An aspartate in a loop between a strand and a helix offers a binder both its backbone and its charged side chain. It belongs to the target, an alpha-D-phosphohexomutase C-terminal domain-containing protein from Actinomycetota, and the binder is an antibody Fv.

Target sequence: MTGELSVKMDPSDGVLAVDRLRSSPPETIAGRVVAKVEDFKDANLLRLWLDEVGGAGVRLQVRPSGTEPKVKLYGEAVDMETDTLQSLLSALAAIL

Starting Fv: VH: QVQLQQPGAELVKPGASVKLSCKASGYDFTKYNIHWVKQRPGHGLEWIGEIDPKDGKTNYNEKIQKKATLTADKSSSTAFMQLSSLTSEDSAVYYCARLRTAGNSNVWGAGTTVTVSS VL: DILLTQSPAILSVSPGERVSFSCRASQSVEYLLHWYQQRTNGSPRLLIKYGAYSLSGIPSRFSGSGSGTDFTLSINSVESEDIANYYCQQDYDDEITFGSGTKLEIK

Folding the sequences together gives this model.
């Protein structure tokens, strides 16, 4: 299951929000443990693994848009309902 | 600390124009758009548009007749909305606001009450 | 063209009662919906963002739920200071839209 959520944010604010998440990641998101944070600076992408790393875990990704005033959120998880994945993306949006 | 200051009232005649100010303080004015919202007495909130103070780029509500022109002056940290060809339907409170911000909150001005009367 | 319809237009309740405000969107806005309170002669105040997430300093009696087209704001025990108008706002489209509003009155 994959999902997306695009969050509107003023210019530069999305970059600052992702920078804050990078430097001070939360211990949990919606009650799920943040198991690992991976920073792909060349792609301007931050990845968070929930529950565990890899195929059984939940993969969330955050990227500030370079051209539009928004932050793009992506999620992927095996055997997860769409509504559950979208609610995790909204929880991530609220942290920004 | 972060504040948007608006004059309290403007009295104008039908057919005239008025330029409303929104002075920002406590933050870098160029990093956040300024949004404008209209509220007629006894009515809800109507989004007029927004301006990026860094480059002056605007986005207007295309579902209503354009009455507003948005500008910003970086040197004074002030956003402006000019309302033209005023009628009684333009009598309203006009708010400026920071919306779409990360972190903890939006910021709203106290609003300017525009009264259009002959 | 995202229309937000709030119902009812007026809620009249006694202090301590639970109250719920409905906001329906004409198309899915996913979780990109916010709730505002506006007291008489006051500016709007953001209460809930992204459907369910309270801002700092908002009393715990306020909560939000829903996604897609149907959203609910609830106050689990109404207090006299909660007398106000309540508006939903979508943040899905480039253009911002506010709901029609619901006025909360105390009987």
């Amino acid at each position: 299951m994959t999902g997306e959520l695009s969050v509107k944010m003023d210019p530069s604010d999305g970059v600052l929000a992702v920078d804050r998440l990078r430097s001070s990641p939360p211990e949990t998101i919606a009650g799920r443990v943040v198991a690992k944070v991976e920073d792909f600076k060349d792609a301007n992408l931050l990845r968070l693994w929930l529950d565990e790393v890899g195929g059984a875990g939940v993969r969330l990704q955050v990227r500030p848009s370079g051209t539009e005033p928004k932050v793009k959120l992506y999620g992927e998880a095996v055997d997860m309902e769409t509504d559950t994945l979208q609610s995790l993306l909204s929880a991530l949006a609220a942290i920004l | 600390q972060v504040q948007l200051q608006q004059p309290g009232a403007e009295l104008v005649k039908p057919g005239a124009s008025v330029k409303l100010s929104c002075k920002a303080s406590g933050y870098d004015f160029t990093k956040y758009n300024i949004h404008w919202v209209k509220q007629r007495p006894g009515h809800g909130l109507e989004w007029i548009g927004e301006i990026d103070p860094k480059d002056g780029k605007t986005n207007y509500n295309e579902k209503i007749q354009k009455k507003a022109t948005l500008t910003a002056d970086k040197s004074s940290s002030t956003a402006f909305m000019q309302l033209s060809s005023l009628t009684s339907e333009d009598s309203a409170v006009y708010y400026c606001a920071r919306l779409r911000t990360a972190g903890n909150s939006n910021v709203w001005g106290a609003g300017t009450t525009v009264t259009v009367s002959s | 063209d995202i229309l937000l319809t709030q119902s009812p237009a007026i809620l009249s309740v006694s202090p301590g009662e639970r109250v719920s405000f409905s906001c329906r969107a004409s198309q899915s806005v996913e979780y990109l919906l916010h709730w505002y309170q506006q007291r008489t002669n006051g500016s709007p105040r953001l209460l809930i963002k992204y459907g369910a997430y309270s801002l700092s300093g908002i009393p715990s009696r306020f909560s939000g739920s829903g996604s897609g087209t149907d959203f609910t704001l609830s106050i689990n025990s109404v207090e006299s200071e909660d007398i106000a108008n309540y508006y939903c706002q979508q943040d899905y489209d480039d253009e911002i839209t506010f709901g029609s509003g619901t006025k909360l009155e105390i009987k």

All structures and effects on binding described here are computed, and none has been tested at the bench. Heavy- and light-chain residues carry the prefixes H: and L:, target residues carry none, and numbering is sequential along each chain.

The aspartate is Asp10. The heavy chain meets its loop, the adjoining helix at Asp13, and the terminal Leu96. The light chain spans the strand from Leu5 to Lys8 and a helical face from Gln86 to Ala94.

The first mutant is L:Lys49Thr/L:Tyr53Leu. The framework lysine rests against Ala94, while the CDR-L2 tyrosine covers Ser90, Ala91 and Ala94. With both edits in place, the binder is predicted to underperform the starting design by a wide margin. No reliable bound structure emerges. Shorter, branched side chains may cover this helix poorly, but neither edit can be blamed alone.

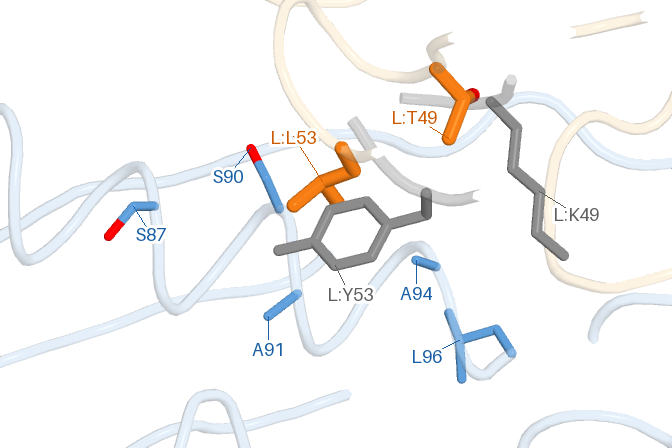
L:Lys49Thr/L:Tyr53Leu beside Ser90, Ala91 and Ala94, with old side chains in gray, new ones in orange and target residues in blue. Dashes in these pictures mark polar contacts in a single prediction; the discussion ignores those that don't recur across predictions.

L:Tyr31Arg replaces a CDR-L1 ring that lies across Gln86, Ser87 and Ser90. The mutant is a far weaker predicted binder than the starting design, and its position on the target is uncertain. A flexible, charged chain probably cannot reproduce the broad surface that a ring lays over these small or neutral polar residues.

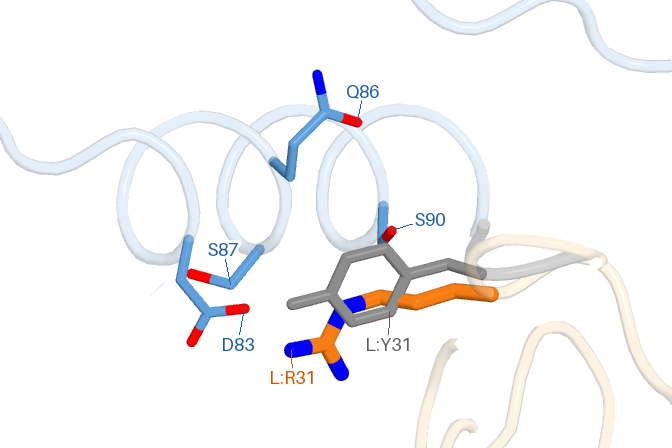
L:Tyr31Arg with Asp83, Gln86, Ser87 and Ser90.

H:Asn33Thr/L:Tyr53His edits both chains. The CDR-H1 asparagine touches Asp10 and Pro11 and hydrogen-bonds to Asp10 through its backbone, while the tyrosine covers Ser90, Ala91 and Ala94. The pair counts as a winner for predicted binding, and this mutant becomes the best design so far.

Threonine keeps the backbone bond and adds another hydrogen bond to Asp10. Histidine preserves the ring's contacts and gains a hydrogen bond to Ser90. Elsewhere, the backbones of H:Lys31 and L:Asp93 bond to Ser12 and Lys8, and H:Glu50 no longer sits near the like-charged Asp10. Against this, L:Asp94 loses its salt bridge to Lys8, and H:Arg100 approaches that lysine's positive charge. The added hydrogen bonds plausibly help, though the credit cannot be divided between the edits.

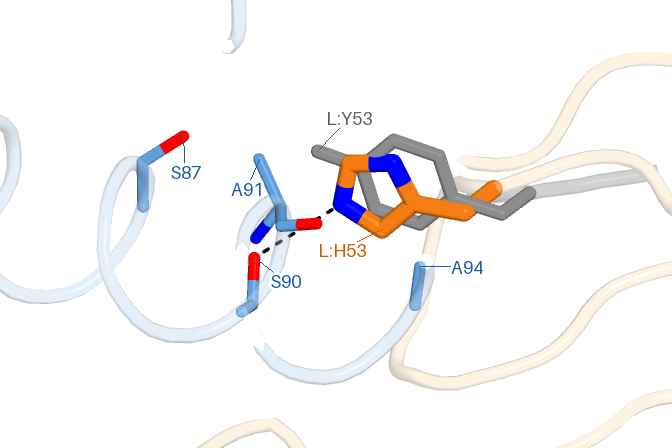
L:Tyr53His with Ser87, Ser90, Ala91 and Ala94.

L:Asp93Leu alters the CDR-L3 residue whose backbone now bonds to Lys8. Where this edit is made, predicted affinity falls steeply from that of the best design so far, and no convincing complex forms. Leucine has the same backbone groups, so that bond alone does not explain the result. Losing a negative charge near the lysine, or disturbing the loop's shape, could be responsible.

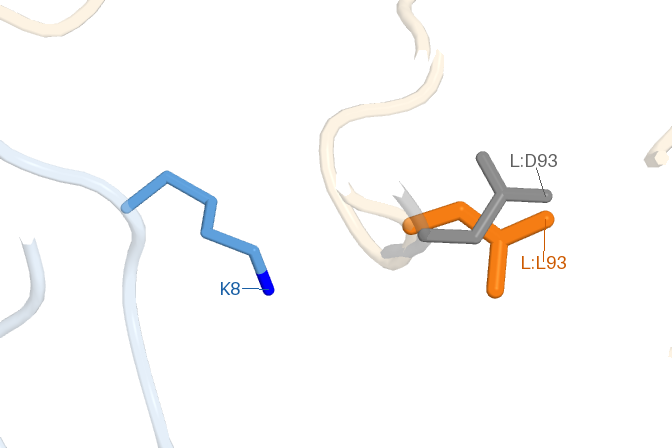
L:Asp93Leu beside Lys8.

L:Tyr50Met changes the CDR-L2 ring that lies against Val7, Ala93 and Ala94. In the model, the binder appears to hold the target much less tightly and has no well-defined placement. Methionine suits a nonpolar patch in principle, so the likely loss is the rigid, flat shape that spans strand and helix.

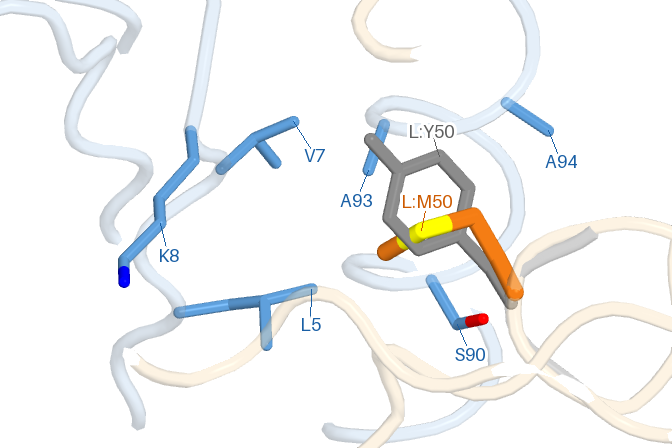
L:Tyr50Met among Leu5, Val7, Ser90, Ala93 and Ala94.

L:His53Asp removes the recently introduced ring, which bonds to Ser90 and covers Ala91 and Ala94. The mutant is expected to bind far less tightly than the best design so far, and its bound arrangement is unresolved. Aspartate can accept a hydrogen bond, but it probably covers too little of the alanines and brings them a charge they cannot compensate.

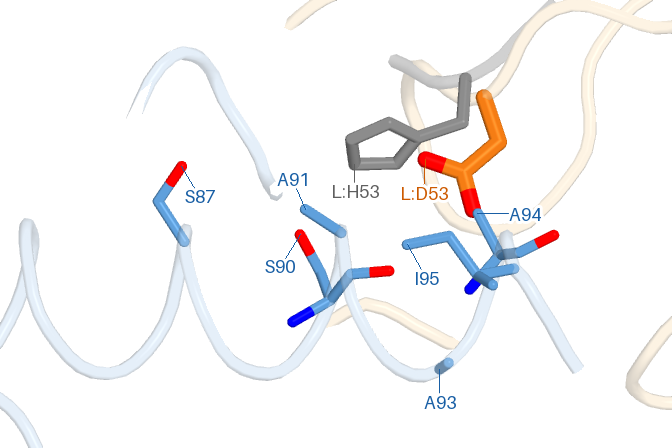
L:His53Asp, laid onto the earlier design's pose, with Ser90, Ala91 and Ala94.

L:Glu30Gln neutralizes a CDR-L1 side chain that leans on Leu5. With it, the binder is predicted to outperform the best design so far, and the edit is carried forward. Glutamine keeps the Leu5 contact and hydrogen-bonds to both Gln86 and the backbone of Glu4. H:Arg100 is no longer close to the charge of Lys8, although the L:Asp93 backbone bond is lost. The amide likely helps because it can donate hydrogen bonds, as a carboxylate cannot, and brings no negative charge toward Glu4.

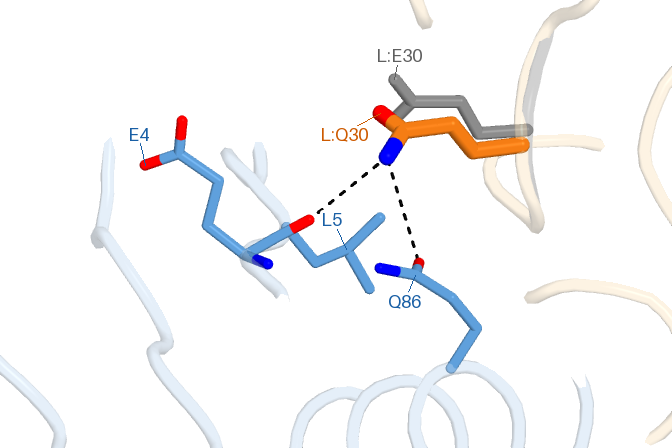
L:Glu30Gln with Glu4, Leu5 and Gln86.

H:Arg100Asn shortens a CDR-H3 residue that lies along Lys8 and pairs backbone to backbone with Asp10. This mutant is a much weaker computed binder than the best design so far, with no dependable docking geometry. Asparagine could in principle keep the backbone pairing, which suggests that arginine's length or charge helps hold the loop in place.

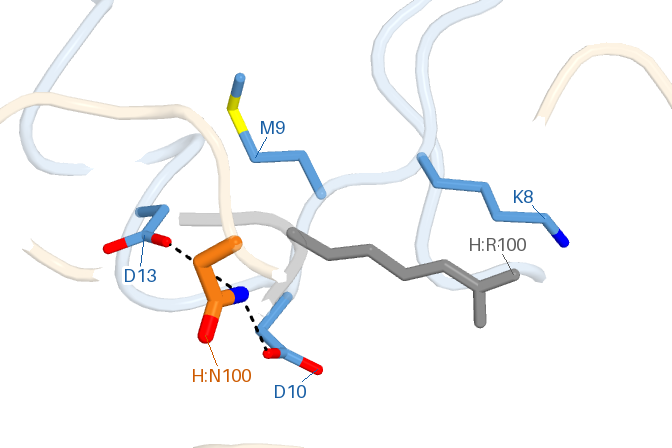
H:Arg100Asn with Lys8, Met9, Asp10 and Asp13.

H:Ala102Pro affects a CDR-H3 alanine that touches Met9 and bonds to Asp13 through its backbone. The edit counts as a heavy loss for predicted binding. Proline contacts Leu96 instead, and the pairing of H:Arg100 with Asp10 disappears, as do the contacts of H:Tyr32 with Asp10 and L:Lys49 with Ala94. New hydrogen bonds from L:His53 and L:Asp93 do not compensate. Proline has no amide hydrogen and restricts the backbone, so it probably both removes the bond to Asp13 and reshapes the loop.

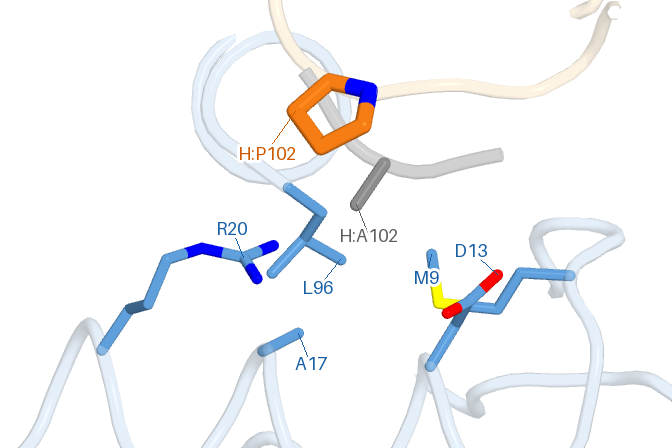
H:Ala102Pro with Met9, Asp13 and Leu96.

L:Tyr92Gln replaces a CDR-L3 residue whose backbone bonds to Lys8. Here computed affinity slips below that of the best design so far. Glutamine only grazes Lys8, the L:Asp93 backbone takes up a bond to it, and H:Arg100 again nears its charge. The ring may position the loop even though its own bond comes from the main chain.

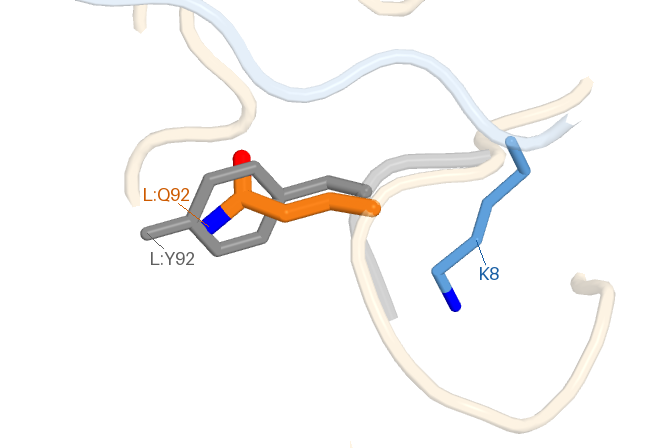
L:Tyr92Gln beside Lys8.

L:Tyr31Leu puts an aliphatic side chain in place of the ring over Gln86, Ser87 and Ser90. The modeled binder appears to bind much less tightly than the best design so far and settles into no trustworthy orientation. Since arginine also fares badly here, neither length nor hydrophobicity alone seems to substitute for tyrosine's flat, polar-tipped ring.

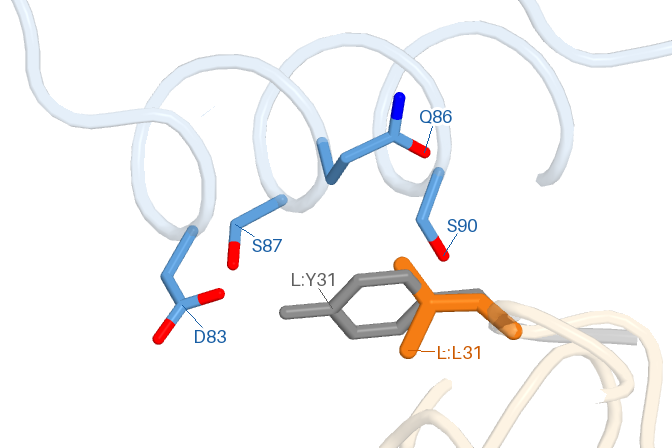
L:Tyr31Leu with Asp83, Gln86, Ser87 and Ser90.

L:Lys49Phe changes the framework lysine, which at this stage touches Ala94 and hydrogen-bonds to its backbone. The mutant is expected to bind far less tightly. Phenylalanine retains the contact but not the bond. Exposed carbonyls at a helix end generally suit a positively charged donor, which neither phenylalanine nor the earlier threonine provides, and this may account for the loss.

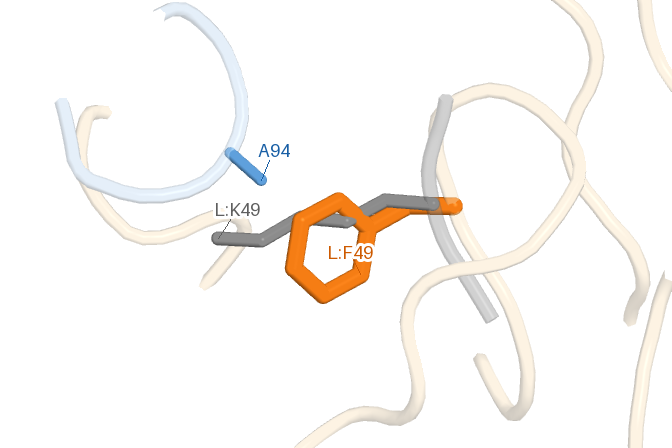
L:Lys49Phe beside Ala94.

L:Tyr50Asp/L:Asp94Tyr combines edits in CDR-L2 and CDR-L3. The tyrosine covers Val7, Ala93 and Ala94 and bonds to Ser90 through its backbone, whereas the aspartate scarcely reaches Lys8. With both edits, the binder is predicted to fall far short of the best design so far, and no credible complex results. Losing the ring over a nonpolar patch would fit the methionine result, but the effect of L:Asp94Tyr cannot be separated out.

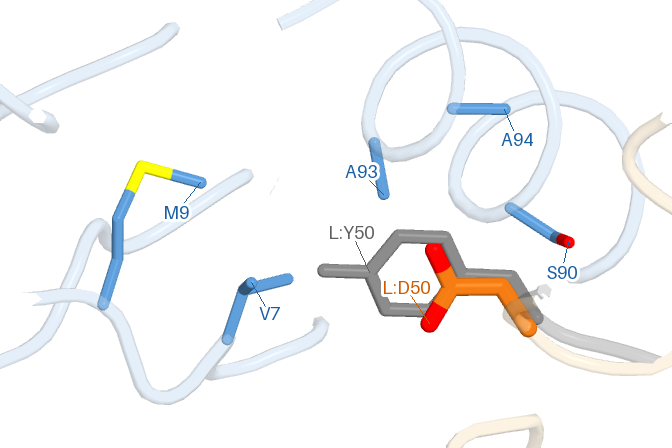
L:Tyr50Asp, laid onto the earlier design's pose, with Val7, Ser90, Ala93 and Ala94.

H:Tyr32Lys replaces a CDR-H1 ring that touches Asp10 and Asp13 and hydrogen-bonds to the latter. The mutant is a stronger predicted binder than the best design so far and takes its place. Lysine forms a salt bridge with Asp13, while H:Thr33 gains close contact with Asp10 and H:Ala102 with Asp13. In this acidic patch, an opposite charge appears to be worth more than an aromatic surface.

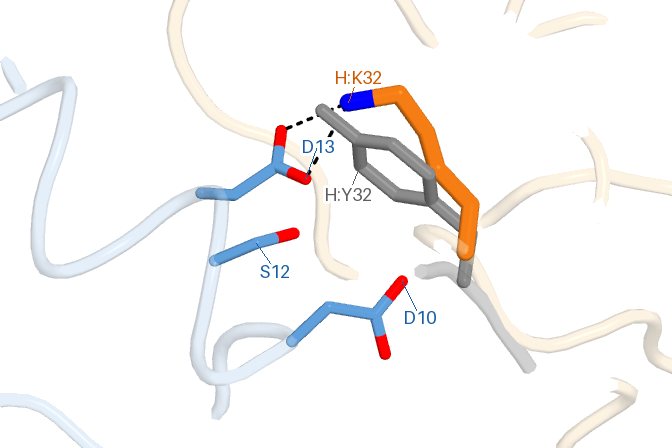
H:Tyr32Lys with Asp10, Ser12 and Asp13.

H:Asn106Arg alters a CDR-H3 residue with no lasting target contact. The edit is about neutral for predicted binding and is not kept. Arginine makes no lasting contact either, although H:Arg100 gains one with Met9. The added charge probably lies too far from the target to matter.

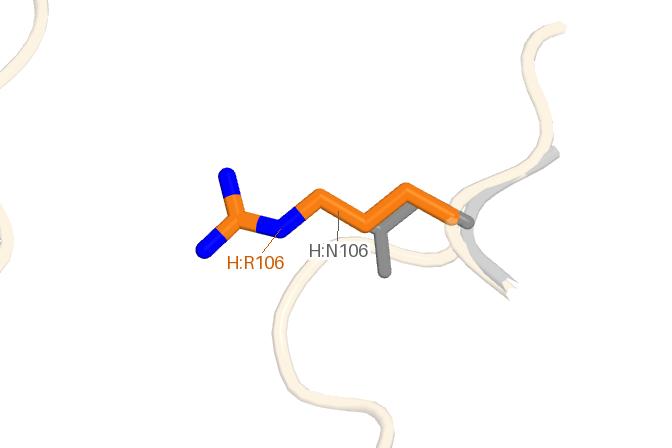
H:Asn106Arg, with no target residue near enough to be drawn.

The best design overall carries H:Tyr32Lys/H:Asn33Thr/L:Glu30Gln/L:Tyr53His. It is predicted to bind far better than the starting Fv, through a confidently modeled interface.

Final Fv: VH: QVQLQQPGAELVKPGASVKLSCKASGYDFTKKTIHWVKQRPGHGLEWIGEIDPKDGKTNYNEKIQKKATLTADKSSSTAFMQLSSLTSEDSAVYYCARLRTAGNSNVWGAGTTVTVSS VL: DILLTQSPAILSVSPGERVSFSCRASQSVQYLLHWYQQRTNGSPRLLIKYGAHSLSGIPSRFSGSGSGTDFTLSINSVESEDIANYYCQQDYDDEITFGSGTKLEIK

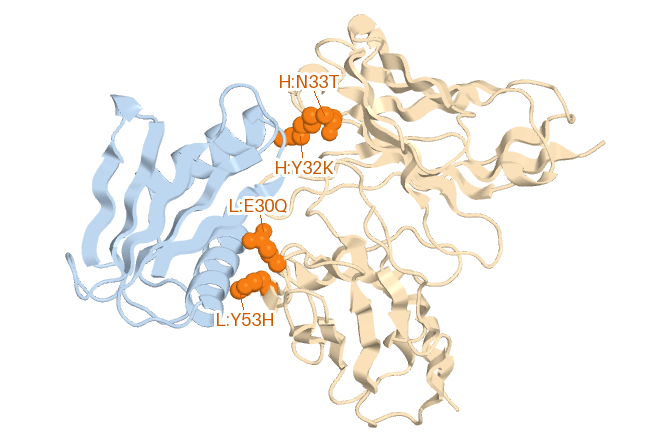
The final complex, with the target in pale blue, the binder in pale orange and the side chains that differ from the start as orange spheres.

Around Asp10 and Asp13, the predictions favor a positive charge at H:32 and a small hydroxyl side chain at H:33, the latter tested only alongside L:Tyr53His. They also favor keeping H:Arg100 and H:Ala102, in a loop whose backbone bonds to Asp10, Asp13 and, through H:Gly103, Leu96. Along the strand, they favor a neutral amide at L:30 near Glu4 and Leu5, with L:Tyr92 and L:Asp93 retained near Lys8. Over the helix from Gln86 to Ala94, they favor rings: tyrosine at L:31 and L:50, and histidine at L:53. Lysine remains preferred at L:49, although its Ala94 contact does not persist in the final model. They disfavor trading those rings for aliphatic or charged side chains, shortening H:Arg100, or placing proline at H:102, and they show no gain from added charge at H:106, away from the interface.